Interviewer: A tryptophan beside the active-site cysteines marks this site on glutaredoxin, our target. The binder is a 72-residue minibinder.

The target sequence is: MAGRLDRTIRHADFAPMAKIEMYTQPWCPYCDRARALLTRKGAAFEEKEAPNGSALRKEAQERSGRTSVPQIFIDGASIGGSDELAALDRAGKLDALLVG

The starting design is: EEEYSIEDVTDEEFEEIFEIAEEVKDEIKEILLSKGFSEEEAKRNYFRILVALYKNRNVSSGEEMLEELRKL

Structure prediction before any mutation:
Amino acid sequence: MAGRLDRTIRHADFAPMAKIEMYTQPWCPYCDRARALLTRKGAAFEEKEAPNGSALRKEAQERSGRTSVPQIFIDGASIGGSDELAALDRAGKLDALLVG
Amino acid sequence: EEEYSIEDVTDEEFEEIFEIAEEVKDEIKEILLSKGFSEEEAKRNYFRILVALYKNRNVSSGEEMLEELRKL
Repeated sequence: MAGRLDRTIRHADFAPMAKIEMYTQPWCPYCDRARALLTRKGAAFEEKEAPNGSALRKEAQERSGRTSVPQIFIDGASIGGSDELAALDRAGKLDALLVG
Repeated sequence: EEEYSIEDVTDEEFEEIFEIAEEVKDEIKEILLSKGFSEEEAKRNYFRILVALYKNRNVSSGEEMLEELRKL
């Protein structure tokens, strides 16, 4: 009991609870890379498929100021794309954002 | 083992696989669909499959990637 609680407590201390949105398109390796990073962190996210010309792509552009995908939002704040997400992780800043 | 994650490659390897995949992207799409992947499965999983082929089969070109993909 105590040993399981100890490991569970450590895992629970970093359980992601932030609201994460990712705008994507089909056949997108950088979208796949962003997914893999968030999945490794145990972060749940809402994926919004936003092909060129779609209403969701326009929404992504309005919220981010950018035309590309992926576009990631954490608790409503624009993070940027796959490179920006990875940079936050390398700088040690992503885990805190994912907690919420 | 037989599975690889996209995160099992370095940034340099990711870009190399991306460039290889772009050389033959239409052919990759056609091969996966012909093997019974739905379009949804293919578009979401194809790059992970390519990473596994790259790591397990020493693929270094689009032609080699297609050859190995057809064997699956």

How does the binder meet that tryptophan?

Designer: Every structure and binding effect we discuss is computed, and none is measured. Target Trp27 lies in a loop, against binder Lys29 from helix 1 and Ala42, Lys43 and Tyr46 from helix 2. Binder Phe14, Phe18, Tyr46 and Phe47 gather around target Pro29, while binder Glu7 and Asp11 pair with target arginines.

Interviewer: What does binder Arg48 to Val do?

Designer: Predicted affinity is about the same, so the starting design remains the current lead. Neither side chain at this helix 2 position keeps a lasting contact with the target, which probably explains why removing the charge matters so little.

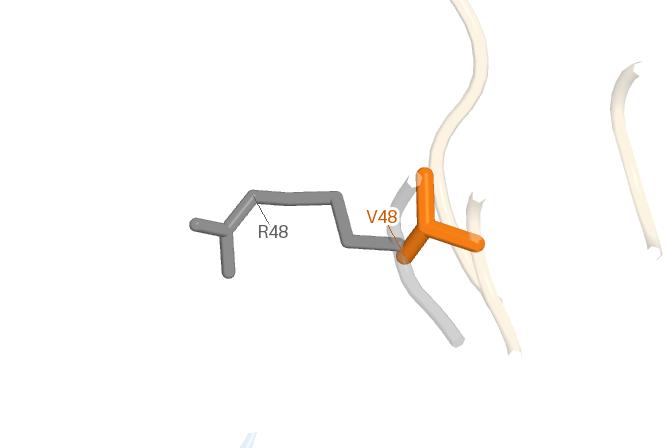
Binder Arg48 to Val, with the old side chain gray and the new one orange; target residues, blue in close-ups, are too distant to appear here. The close-ups each come from a single predicted structure, whose polar contacts are dashed; the text goes by what most predictions agree on, which may be fewer bonds.

Interviewer: And binder Phe18 to Tyr?

Designer: The variant performs much like the current lead in silico and is not kept. Both rings reach from helix 1 to target Pro29 and Tyr30, and the added hydroxyl finds no new partner. Binder Lys43 loses touch with target Pro26, at no apparent cost.

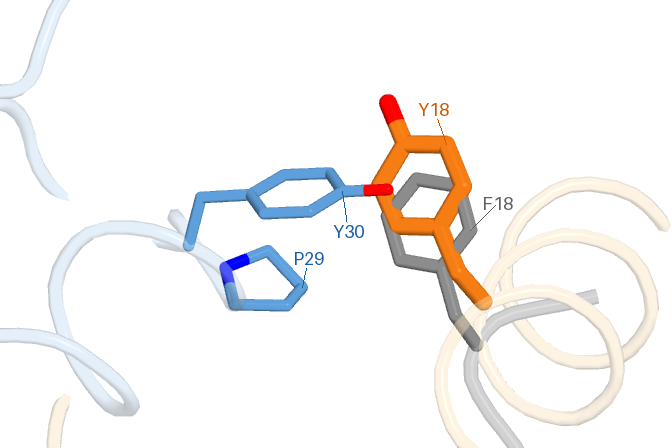
Binder Phe18 to Tyr, with target Pro29 and Tyr30.

Interviewer: How about binder Lys29 to Tyr?

Designer: It is predicted to bind more weakly, so lysine stays. Tyrosine rests against target Trp27 as lysine does, and binder Lys25 now joins in. The contacts alone don't explain the decline.

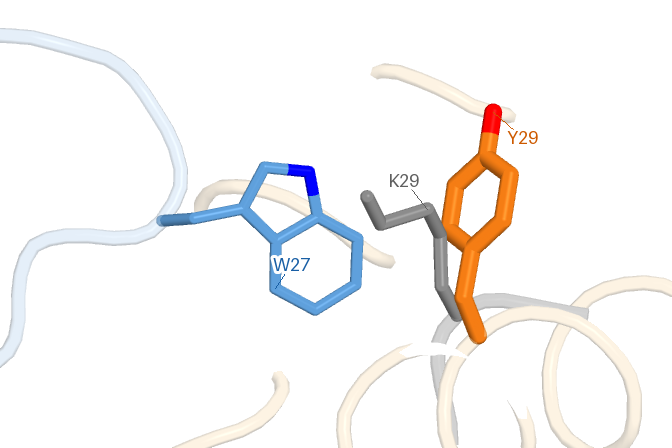
Binder Lys29 to Tyr, with target Trp27.

Interviewer: What happens with binder Lys43 to Ala?

Designer: Predicted affinity rises, and this variant becomes the current lead. Alanine keeps lysine's contacts with target Pro26 and Trp27 using only a methyl group, which may let helix 2 settle more comfortably against that loop. Binder Lys25 also gains contact with Trp27, though the Tyr29 variant shows that this is no guarantee of improvement.

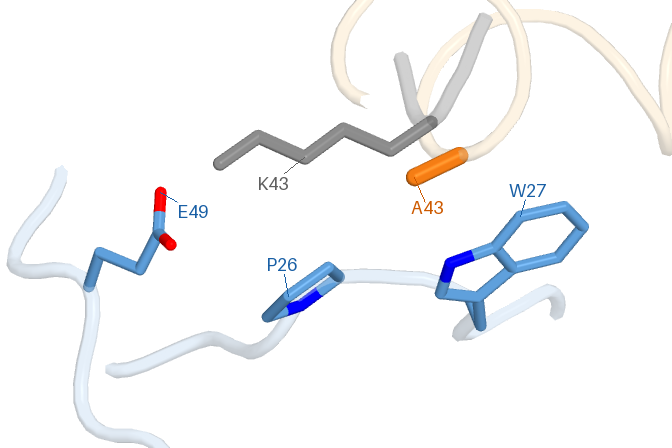
Binder Lys43 to Ala, with target Pro26, Trp27 and Glu49.

Interviewer: From there, what about binder Ala43 to Arg?

Designer: It underperforms the current lead by a wide margin in silico. Arginine still touches target Pro26 and Trp27 and even adds a salt bridge to target Glu49. Presumably, accommodating a long, flexible side chain costs more than the charge pair returns.

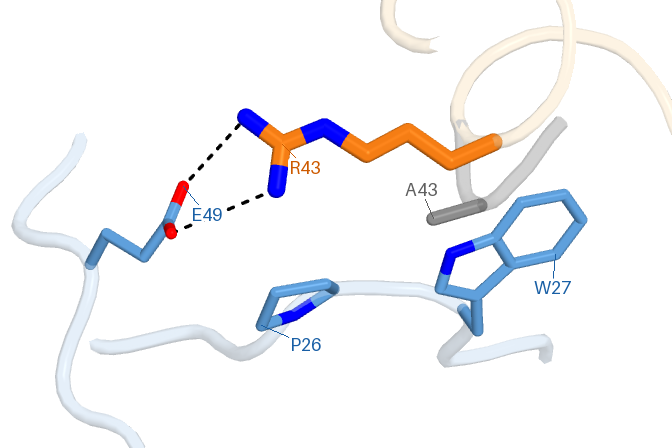
Binder Ala43 to Arg, with target Pro26, Trp27 and Glu49.

Interviewer: And binder Ala43 to Leu?

Designer: Predicted affinity falls sharply, and alanine is retained. Leucine meets the same target residues, Pro26 and Trp27, with a larger nonpolar group. Since lysine, arginine and leucine all trail alanine, size looks more important here than charge.

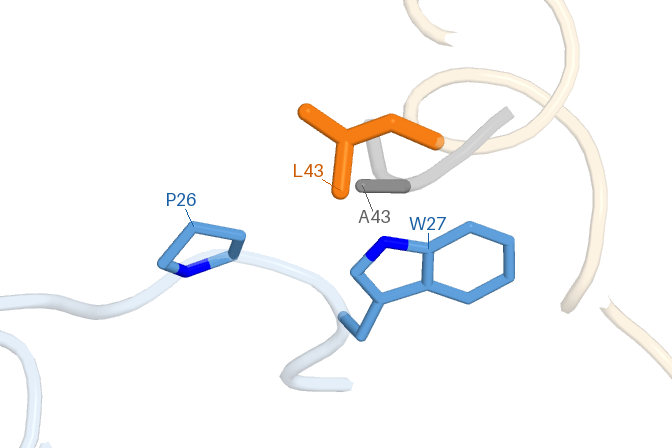
Binder Ala43 to Leu, with target Pro26 and Trp27.

Interviewer: What comes of binder Glu7 to Asn, in the loop before helix 1?

Designer: This variant is predicted to bind more tightly and becomes the current lead, carrying Ala43 along. Glutamate lies against target Ala36 and Arg40 and forms a salt bridge with the arginine. Asparagine keeps both neighbours but trades the bridge for a hydrogen bond to the backbone of Ala36. Its shorter side chain can donate a hydrogen bond, as charged glutamate cannot, and that may suit this target helix better.

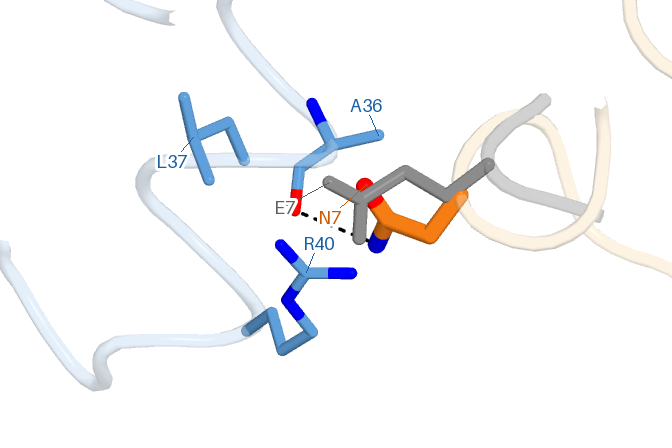
Binder Glu7 to Asn, with target Ala36, Leu37 and Arg40.

Interviewer: How does binder Phe18 to Tyr fare on this background?

Designer: Predicted affinity holds roughly steady, so phenylalanine remains. Either ring covers target Pro29 and Tyr30. On both backgrounds, the hydroxyl seems tolerated without adding anything useful.

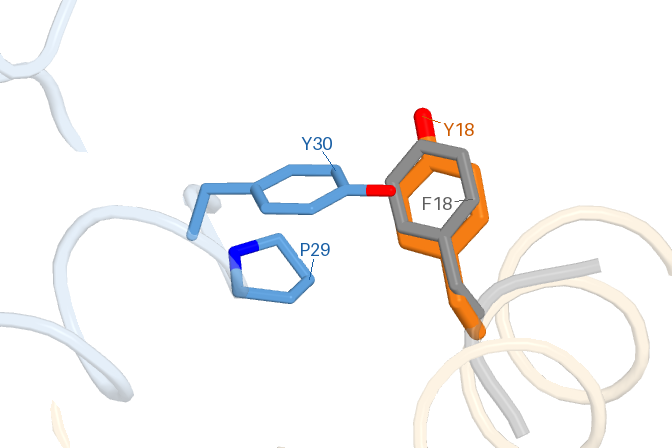
Binder Phe18 to Tyr, beside target Pro29 and Tyr30.

Interviewer: What about binder Ala42 to Tyr?

Designer: It is predicted to bind far worse and is dropped. Both residues touch target Trp27, but with tyrosine, binder Arg44 no longer rests against target Arg35. The bulky ring may disturb the seating of helix 2, suggesting that position 42, like 43, has little room.

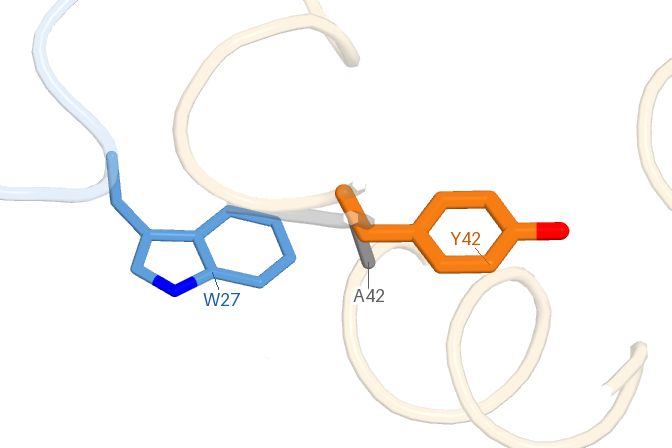
Binder Ala42 to Tyr, with target Trp27.

Interviewer: And binder Tyr46 to Val?

Designer: The variant underperforms badly in silico, so tyrosine stays. Its ring spans target Trp27 and Pro29, a gap that short, branched valine probably cannot bridge. The prediction gives no reliable placement for the mutated binder, however, so its contacts are unknown and that explanation is tentative.

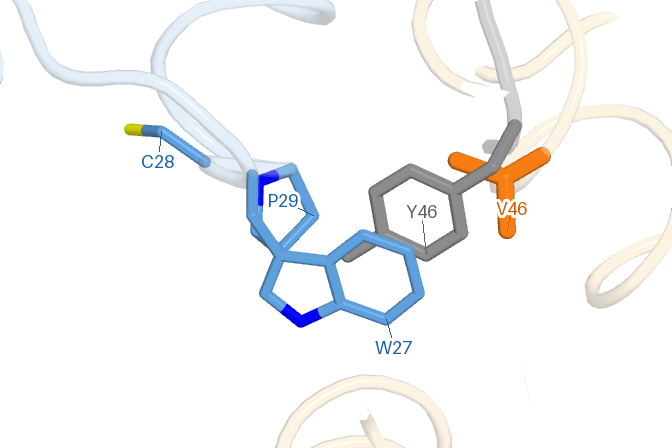
Binder Tyr46 to Val, with target Trp27, Cys28 and Pro29.

Interviewer: Next door on helix 2, what does binder Phe47 to Met do?

Designer: Predicted affinity decreases steeply, leaving the current lead in place. Phenylalanine sits against target Pro29, while methionine touches both Pro29 and Asp32. An aromatic face often stacks well on a proline ring, and a flexible chain may be a poor substitute even with an extra neighbour.

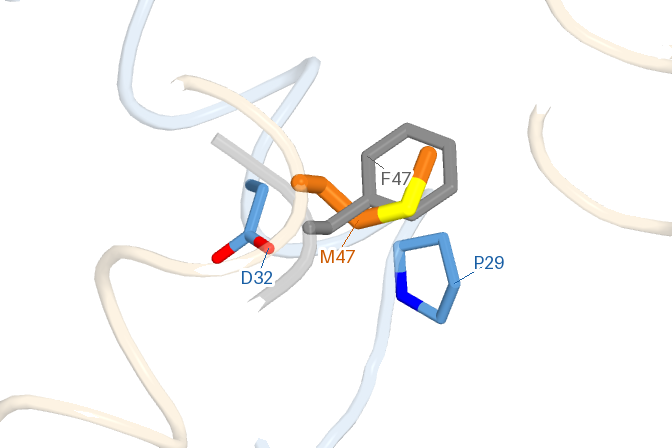
Binder Phe47 to Met, with target Pro29 and Asp32.

Interviewer: What about binder Asp11 to Gly, in helix 1?

Designer: It is predicted to bind about as well, and the mutation is not carried forward. In the current lead, aspartate forms salt bridges with target Arg33 and Arg90, whereas glycine has no persistent target contact. Those bridges seem to add little overall, perhaps because water competes for the charges.

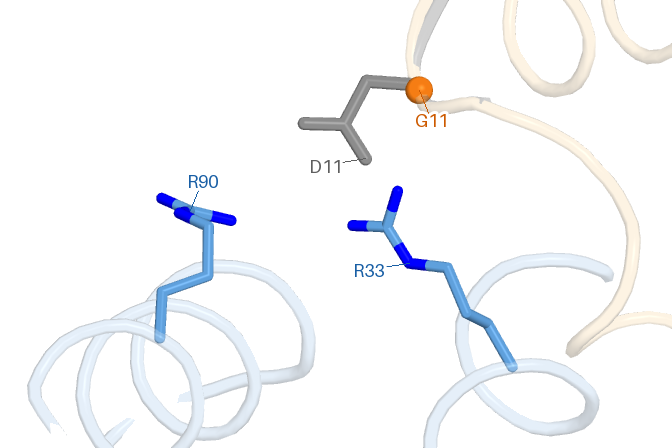
Binder Asp11 to Gly, with target Arg33 and Arg90.

Interviewer: How does binder Phe47 to Val compare with the current lead?

Designer: It is predicted to bind much more weakly, so Phe47 remains. Like methionine, valine keeps the contact with target Pro29 and adds one with Asp32. Two differently shaped nonpolar replacements fall short, which points to the aromatic ring itself.

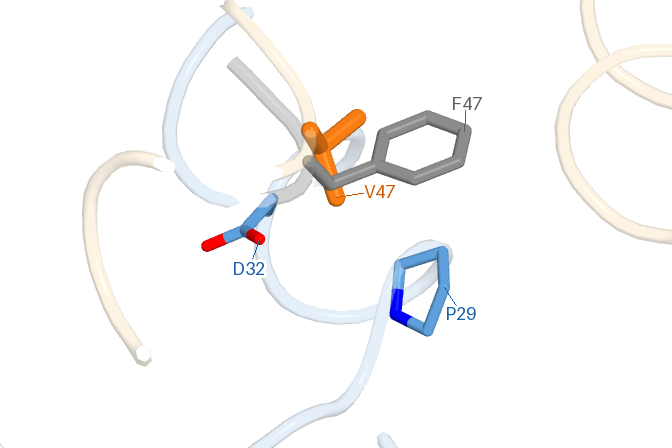
Binder Phe47 to Val, with target Pro29 and Asp32.

Interviewer: And binder Lys25 to Gln, in helix 1?

Designer: Predicted affinity falls a long way, and lysine is kept. Lysine lies against target Trp27, but glutamine only grazes it, while binder Phe47 picks up a contact with target Asp32. Lysine's longer hydrocarbon chain and positive charge can both favor a tryptophan ring. Losing either could be responsible, and this mutation doesn't separate them.

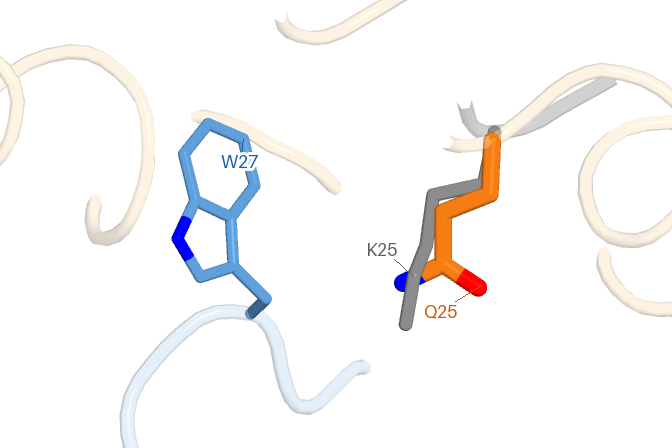
Binder Lys25 to Gln, with target Trp27.

Interviewer: What happens with binder Phe14 to Ile?

Designer: In silico it greatly underperforms, and it is set aside. Phenylalanine reaches from helix 1 to target Pro29, Tyr30 and Arg33. With isoleucine the binder shifts, and the residue meets target Ala36 and Arg40 instead. Binder Ile6 leaves target Asp32 and Arg33, and binder Asn7 loses its hydrogen bond to Ala36. Target Arg40 gains a hydrogen bond with the backbone of binder Val9 and a salt bridge with binder Asp11, which also approaches the like-charged target Asp89. The ring appears to help fix the binder's position.

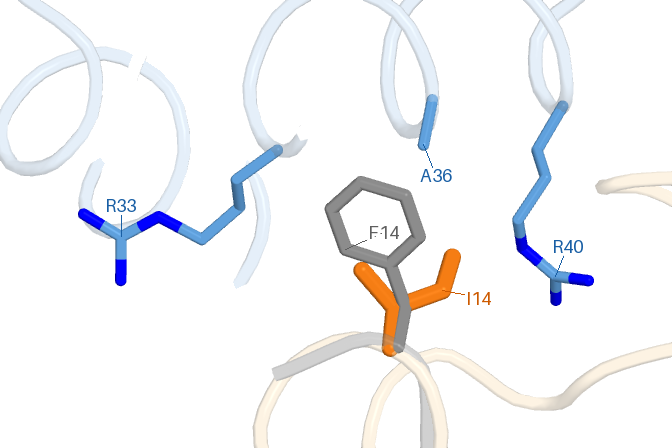
Binder Phe14 to Ile, with the old binder overlaid on the new pose and target Arg33, Ala36 and Arg40 shown.

Interviewer: What about binder Lys29 to Trp?

Designer: Predicted affinity decreases greatly, so the current lead stands. Either residue touches target Trp27, but in the variant binder Glu15 loses its hydrogen bond to target Tyr30. Together with the tyrosine result, this suggests that a slim, positive side chain fits here better than a large ring.

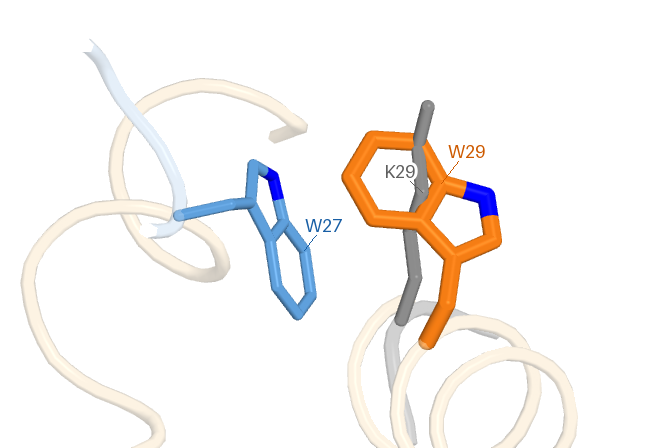
Binder Lys29 to Trp, with target Trp27.

Interviewer: Which design comes out best overall?

Designer: The one combining Lys43 to Ala with Glu7 to Asn. It is predicted to bind far more tightly than the starting design, and its interface is modelled with confidence.

Its sequence is: EEEYSINDVTDEEFEEIFEIAEEVKDEIKEILLSKGFSEEEAARNYFRILVALYKNRNVSSGEEMLEELRKL

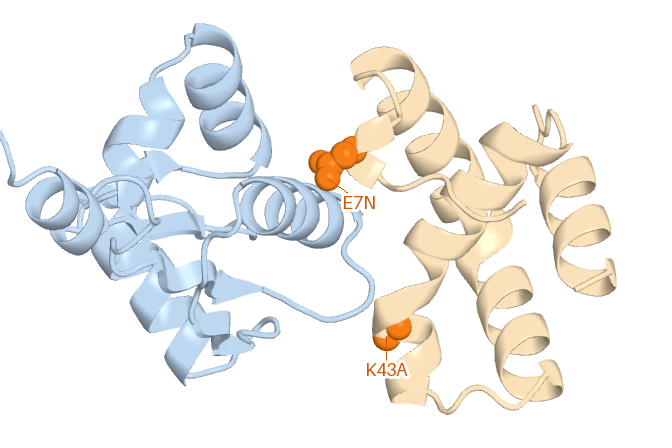
The whole final complex, with the target pale blue, the binder pale orange, and the mutated side chains, Asn7 and Ala43, as orange spheres.

Interviewer: So what does this target want from a binder?

Designer: The predictions favor a close fit around target Trp27 and Pro29. For the tryptophan, they prefer lysines at binder positions 25 and 29 and small alanines at 42 and 43. For the proline, they prefer aromatic rings: binder Phe14, Phe47 and Tyr46, which also reaches the tryptophan, with either phenylalanine or tyrosine at 18. At binder position 7, they favor asparagine, which can hydrogen-bond to the target backbone, while positions 11 and 48 tolerate the mutations tried.

They argue against bulk at binder positions 42 and 43, large rings at 29, glutamine at 25, and removing the rings at 14, 46 or 47. Salt bridges are a poor guide here, since predicted affinity can rise when one is lost and fall when one is gained.